# Fitting a minibinder to a DUF6314 protein

The surface this binder covers, on a DUF6314 domain-containing protein from Pseudomonadota, is built mostly of strands. Isoleucines and aromatic rings line it, and loops rich in asparagine and lysine border it. The 65-residue minibinder meets it with two helices and a strand that pairs with one of the target's own.

Target sequence: MFKNLLGSWYLKKKISNGFLGEGLVYLKSKKLNNFHYEEKSLIHKKGNGNTISGYQQFDIIENKNFIKFYFLLGDKKNKIYQKFNNNFKENLISWYFCKKDTYKTYLKVINNNLFKIDHLITGPNKRILIQNTYFRSCKNN

Starting binder: MSKEKKKEVKKLMKEFLKEFGVKDYKLKFEEEDGGEKLVVEMTPEEADYLPPFGPISAKSKDEEN

Backbone model:
């Protein structure tokens, strides 16, 4: 899966309650079945000219059985964020539990130029949907 | 940065953090070349609410276009 997704990506984010974002994502191979995900993103709310900047990195380990995203930043470095069972499904789902919150993550590869990662975060007083769509970046021009 | 723009940047960050349920944080402006950025200080436990975004900051856009 991820060997076909290497390179640069334009990211569009849609976040519930009117937050929108865009970003640049780079996926590279570190070695066989080991990939590096790097994201730089800007988040804003319609009608507000100010931006929030995010920066995230993951190591991705993929084999025939699973896809694992490992945190690379902060106190959780080298802990698993998400684990998908790689059982020949087109749409992969994983759950991450943190305190009273559940992070349900959807991974869908449409083709080599388009994939999606969505997060549904639910807790006692929250329900947030983050929809990420990745478009392969054109480097020419 | 003007007092009014600092208020706007703080408001945006507070709305964002409220959406994700982050409660214990401090907002602080730090200087950089040519301007200021709003930095969020939070415990590792509060940062657990933001795995999809990683570390975050905010800036005012003084310049149009």
């Amino acid at each position: 899966m991820f060997k076909n997704l290497l390179g640069s990506w334009y990211l569009k984010k849609k976040i519930s309650n009117g937050f929108l974002g865009e970003g640049l994502v780079y996926l590279k191979s570190k070695k066989l079945n080991n990939f590096h995900y790097e994201e730089k993103s800007l988040i804003h709310k319609k009608g507000n000219g100010n931006t929030i900047s995010g920066y995230q990195q993951f190591d991705i380990i993929e084999n025939k059985n699973f896809i694992k995203f490992y945190f690379l930043l902060g106190d959780k470095k080298n802990k698993i964020y998400q684990k998908f069972n790689n059982n020949f499904k087109e749409n992969l789902i994983s759950w991450y539990f943190c305190k009273k919150d559940t992070y349900k993550t959807y991974l869908k590869v449409i083709n080599n130029n388009l994939f999606k990662i969505d997060h549904l975060i639910t807790g006692p007083n929250k329900r947030i949907l983050i929809q990420n769509t990745y478009f392969r970046s054109c480097k020419n021009n | 940065m003007s007092k009014e723009k600092k208020k706007e940047v703080k408001k945006l960050m507070k709305e964002f953090l409220k959406e994700f349920g982050v409660k214990d944080y401090k907002l602080k402006f730090e200087e950089e070349d040519g301007g200021e950025k709003l930095v969020v200080e939070m415990t590792p436990e509060e940062a657990d609410y933001l795995p999809p975004f990683g570390p975050i900051s905010a800036k005012s856009k003084d310049e149009e276009n």

All structures and binding outcomes here are computed, not measured. Each variant is made from the running best, initially the starting binder, and compared with it. Residues belong to the binder unless marked as the target's.

## The helices and their neighbours

Is the E15→M, F16→V, S57→L variant worse at binding than the running best?

Result: Yes, it is predicted to be far worse. Originally, E15 forms a salt bridge with target K45, F16 rests against target F19, I43 and I52, and S57 pairs backbones with target S53. The variant cannot be placed reliably, so its contacts are unknown.

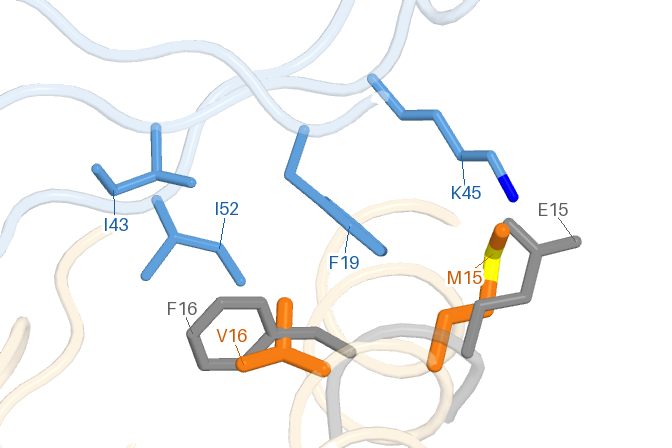
F16→V and E15→M near target F19, K45 and I52, with old side chains gray, new ones orange and target residues blue. Dashes in these pictures mark polar contacts in a single prediction; the text counts only contacts that most of the models share.

How does K11→E compare with the running best?

Result: Predicted affinity matches closely. Neither side chain keeps hold of the target, which probably explains why reversing the charge is tolerated.

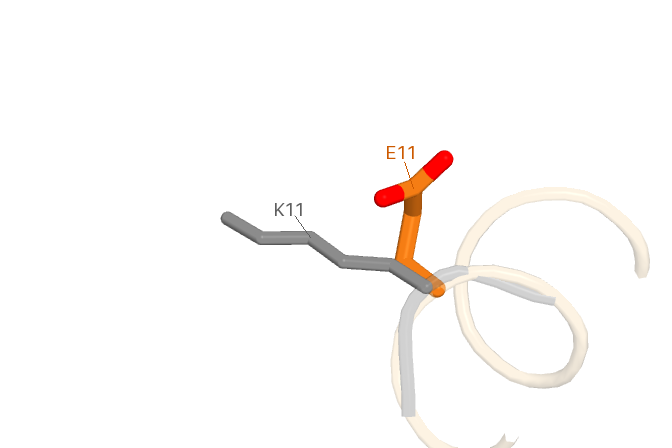
K11→E, with no target residue near enough to draw.

What do F16→I, D48→N and S57→A do to affinity?

Result: They lower it sharply in the prediction. No trustworthy complex emerges. Plausible costs include losing the F16 ring and the charge that lets D48 form a salt bridge with target K76.

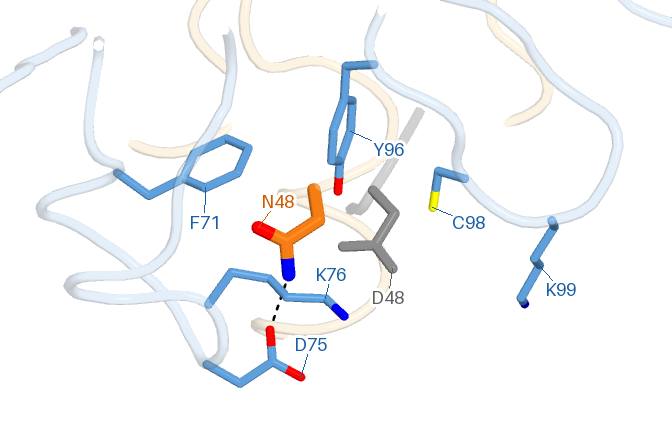
D48→N beside target K76, C98 and K99.

Is the binder worse after E19→Q, F20→I and F53→D?

Result: Yes, modelled binding is far worse. E19 originally hydrogen-bonds to target N17, while both phenylalanines nestle among target isoleucines, including I130. The new arrangement is uncertain, but charged aspartate seems poorly suited to such oily surroundings.

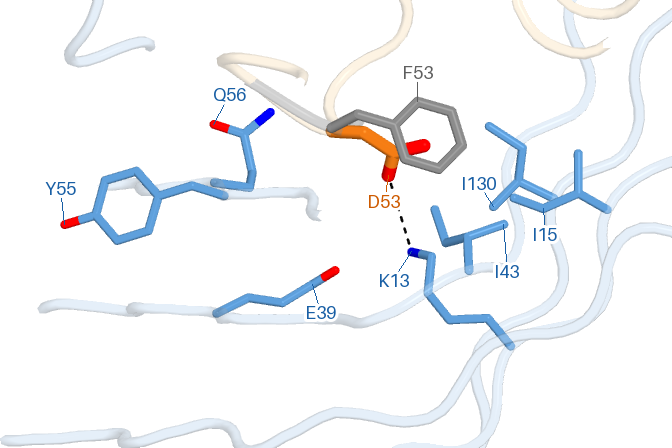
F53→D among target I15, I43 and I130.

Is the M13→W, D48→H, S60→L variant a weaker binder?

Result: Yes, it is predicted to be weaker. Beforehand, M13 touches target I52, D48 pairs with target K76, and S60 grazes target N50. Without a dependable structure for the variant, the cause stays open.

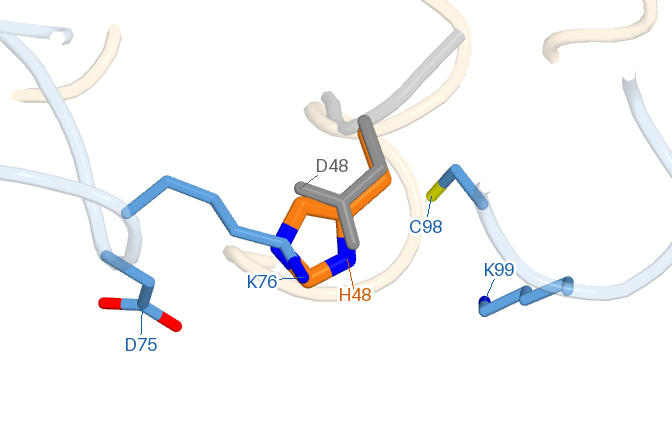
D48→H near target D75 and K76.

How does the L12→E, K61→L variant compare in affinity?

Result: It falls short in the prediction. E12 trades leucine's packing against target T51 and I52 for hydrogen bonds to target N48 and N50, while L61 adds a backbone bond to target G49. These bonds apparently fail to repay the lost packing.

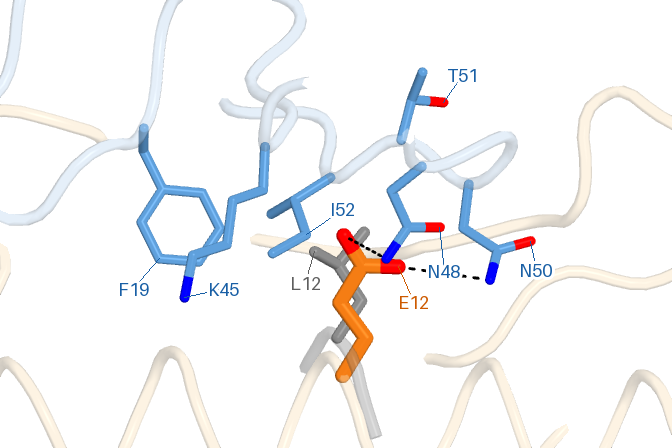
L12→E beside target N48, N50 and I52.

What happens to affinity with E19→L and E64→Q?

Result: Predicted affinity rises, and both mutations are carried forward. L19 gives up a hydrogen bond to target N17 but adds packing against target S16 and F19. Q64 bonds to the backbone of target G49 and touches target T51, where E64 had no lasting contact. Either mutation could supply the gain.

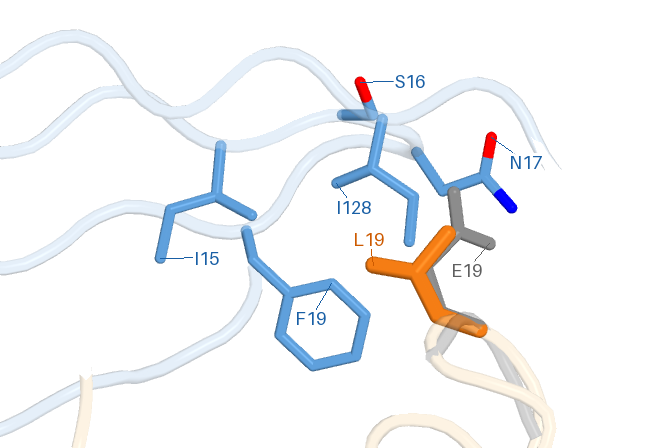
E19→L near target S16, N17, F19 and I128.

Does the design bind worse after F16→S, Y49→F and G54→Q?

Result: Yes, it is expected to bind worse. F49 gains contact with target K99, and Q54 a backbone bond to target Y55. Small, polar S16, however, cannot reach target I43 or I52, which may outweigh those additions.

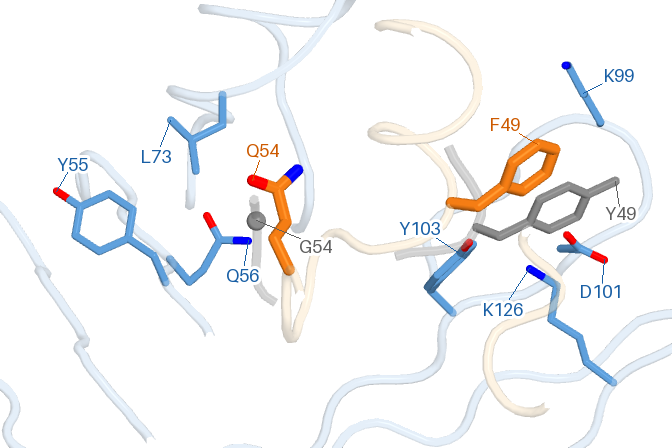
Y49→F and G54→Q with target Y55, K99 and Y103.

Is the L19→V, P51→L variant worse than the running best?

Result: No, it is predicted to be equivalent. V19 loses target S16 but keeps its hydrophobic partners. L51 exchanges target Y81 for target K76, Y96 and C98. Both sites seem to allow some variety in nonpolar shape.

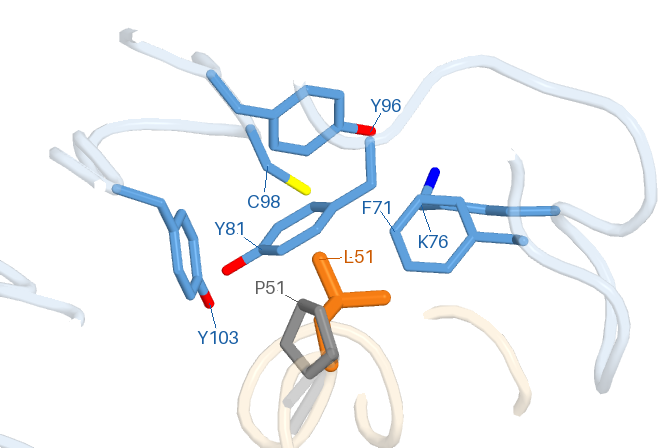
P51→L among target F71, Y81, Y96 and Y103.

How does the E8→G, F16→V variant measure up?

Result: Its computed affinity falls far short. V16 loses target I43, and the backbone bonds from F53 and P55 to target Y55 disappear. Position 8 only skims the target either way, though glycine might also destabilize the first helix.

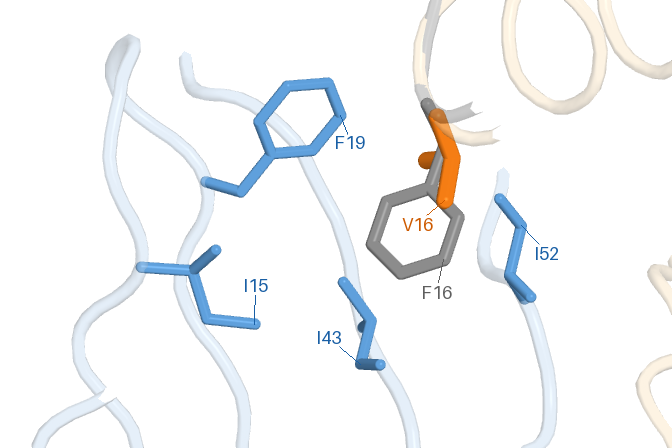
F16→V facing target F19, I43 and I52.

## The paired strand and the hydrophobic patches

What do L12→S and A58→Q do to affinity?

Result: They are predicted to lower it greatly. S12 bonds to target N48 and Q58 to the backbone of target T51, but positions 12 and 56 both lose target I52. Again, polar contacts look like a poor exchange for hydrophobic cover.

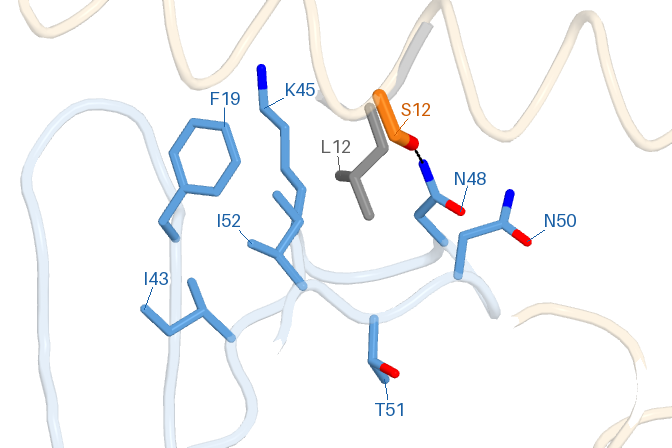
L12→S near target N48, T51 and I52.

Is binding worse after F53→Y and K59→R?

Result: No, modelled binding is about the same. Y53 keeps a ring against target I43 and I130, though it loses target I15 and its backbone bond to target Y55. R59 preserves the backbone pairing with target T51.

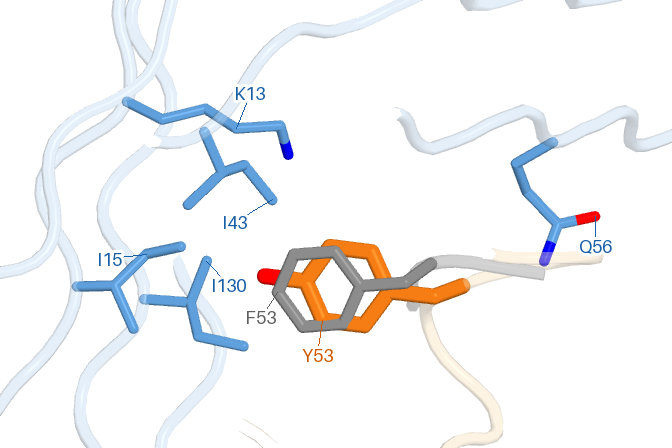
F53→Y beside target I15, I43 and I130.

Is the V9→I, G54→S, I56→F variant worse at binding?

Result: Yes, the prediction is worse. I9 still touches target N50, and S54 adds a backbone bond to target Y55. F56 merely brushes target I52, where isoleucine sat snugly, suggesting that the ring fits poorly.

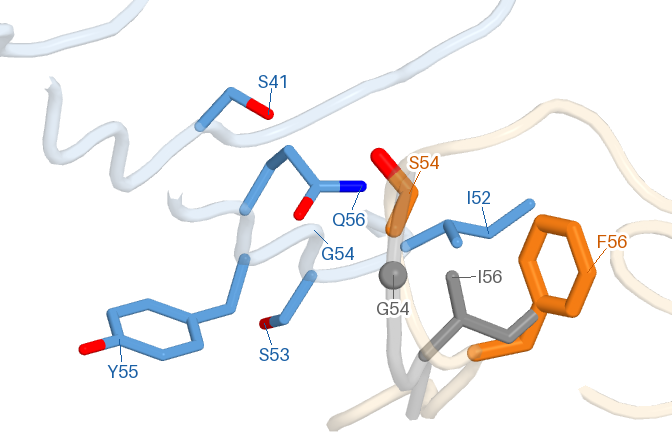
G54→S and I56→F along target I52, S53 and Y55.

How does F20→M compare with the running best?

Result: It is a close match in predicted affinity. Methionine loses target I121 and I128 but retains target I130 and the backbone bond to target K126. A flexible hydrophobic side chain appears sufficient here.

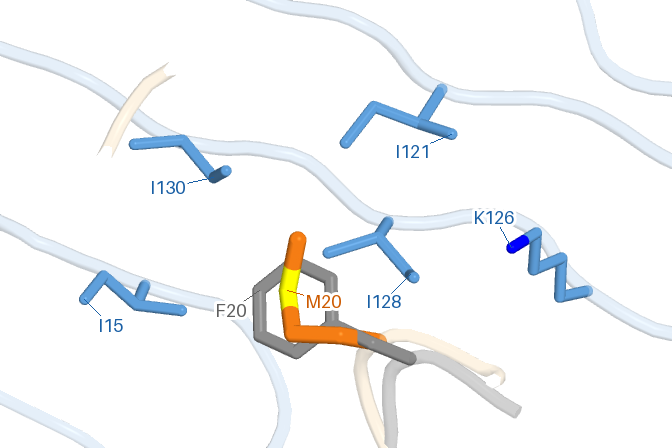
F20→M near target I121, K126, I128 and I130.

What effect do P51→R and I56→K have on affinity?

Result: Computed affinity drops. The binder shifts, and R51 leaves target F71, Y81 and Y103 for a salt bridge with target D75. D48 loses its bridge to target K76, and K56 loses target I52. Charge seems to suit these nonpolar sites poorly.

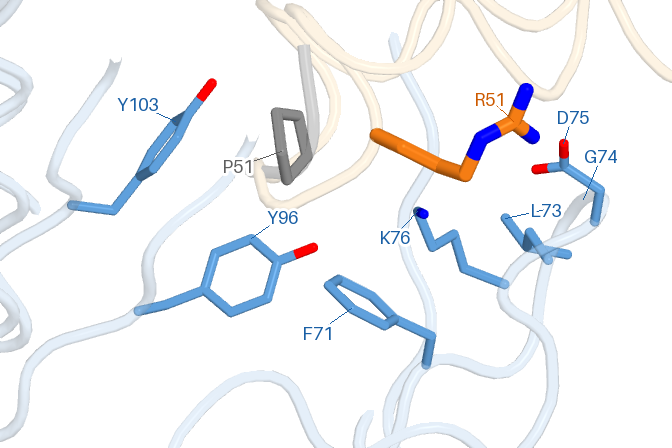
P51→R with target F71, D75 and K76.

## The second helix and the loops

Does the binder fare worse after P55→Y and K61→H?

Result: No, it is expected to bind about the same. The new tyrosine keeps the backbone bond to target Y55 and reaches target L73. H61 bonds to target G49, but Q64 loses its contacts, so gains and losses may cancel.

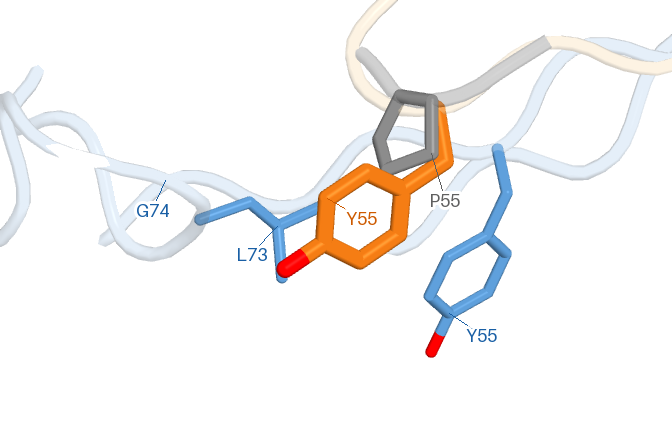
Binder P55→Y beside target Y55 and L73.

Is the P44→N variant a poorer binder?

Result: No, it is equivalent in the prediction. Both residues lean against target D75, a contact that apparently does not require proline.

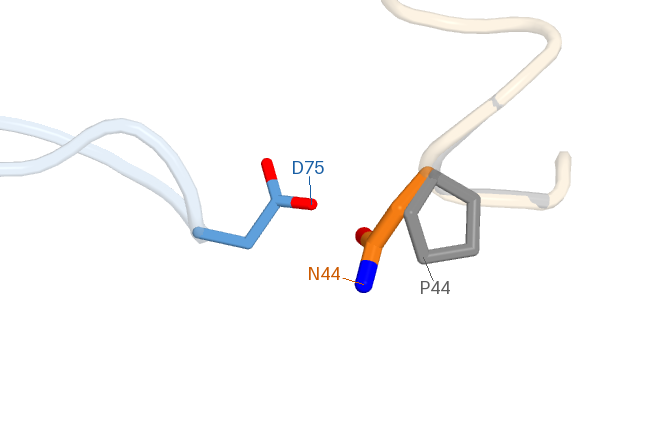
P44→N next to target D75.

How does the E31→I, P51→A, K59→R variant compare in affinity?

Result: It is predicted to outperform the running best, and all three mutations are kept. A51 loses target Y103 but retains target F71 and Y81 and its backbone bond to target Q56. Position 31 makes no consistent contact before or after, and R59 still pairs with target T51. These contacts do not explain the gain.

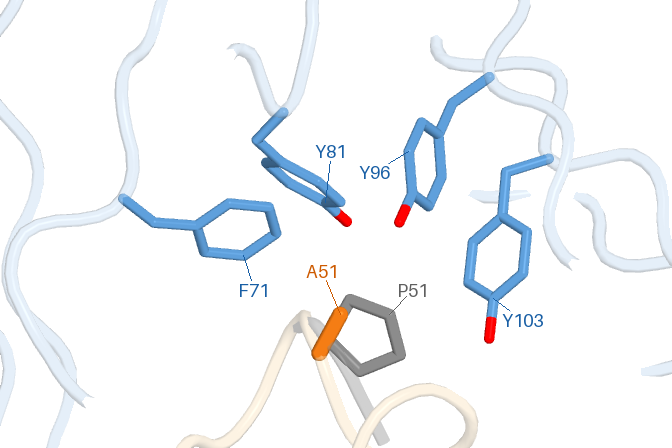
P51→A among target F71, Y81 and Y103.

What does S60→H do to affinity?

Result: It raises predicted affinity and is kept. Histidine settles against target N50, which serine only grazed, while V9 loses that contact. The larger side chain probably covers this loop better.

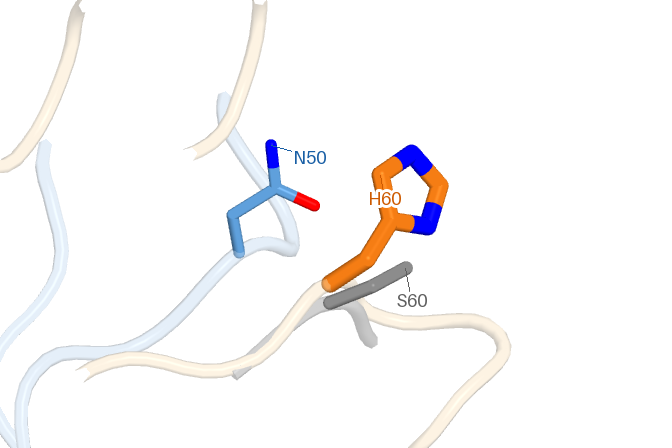
S60→H beside target N50.

## The whole interface

The best design carries E19→L, E31→I, P51→A, K59→R, S60→H and E64→Q. It is predicted to bind far better than the start, with a confidently modelled interface.

Final binder: MSKEKKKEVKKLMKEFLKLFGVKDYKLKFEIEDGGEKLVVEMTPEEADYLAPFGPISARHKDEQN

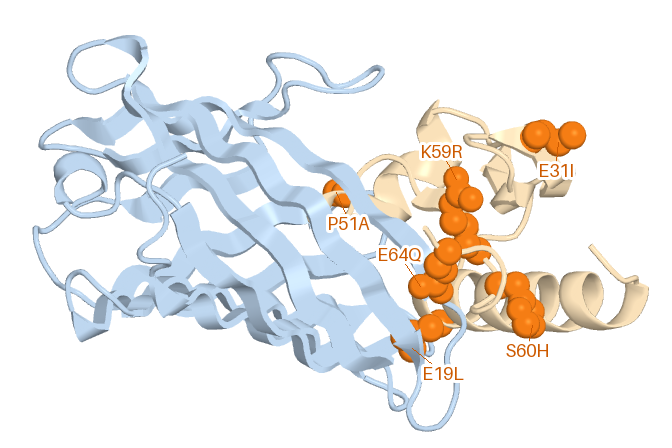
The final complex, with the target pale blue, the binder pale orange and mutated side chains as orange spheres.

The predictions favor hydrophobic cover for the target's strands: L12, F16 and I56 around target I52, a nonpolar residue at 19, phenylalanine or methionine at 20, and an aromatic ring at 53. Backbone bonds from positions 53, 55, 57 and 59 align the binder along the target strand. Around this core, the favored design keeps acidic E15 and D48 opposite target lysines, small A51 against target aromatics, and H60 and Q64 by the loop holding target G49 and N50.

The predictions argue against replacing F16 or D48, making position 12 polar, putting phenylalanine or lysine at 56, or introducing arginine at 51 or aspartate at 53. These cautions are inferences from variants with several mutations, but a theme recurs: on this surface, new polar contacts seldom make up for lost hydrophobic packing in predicted binding.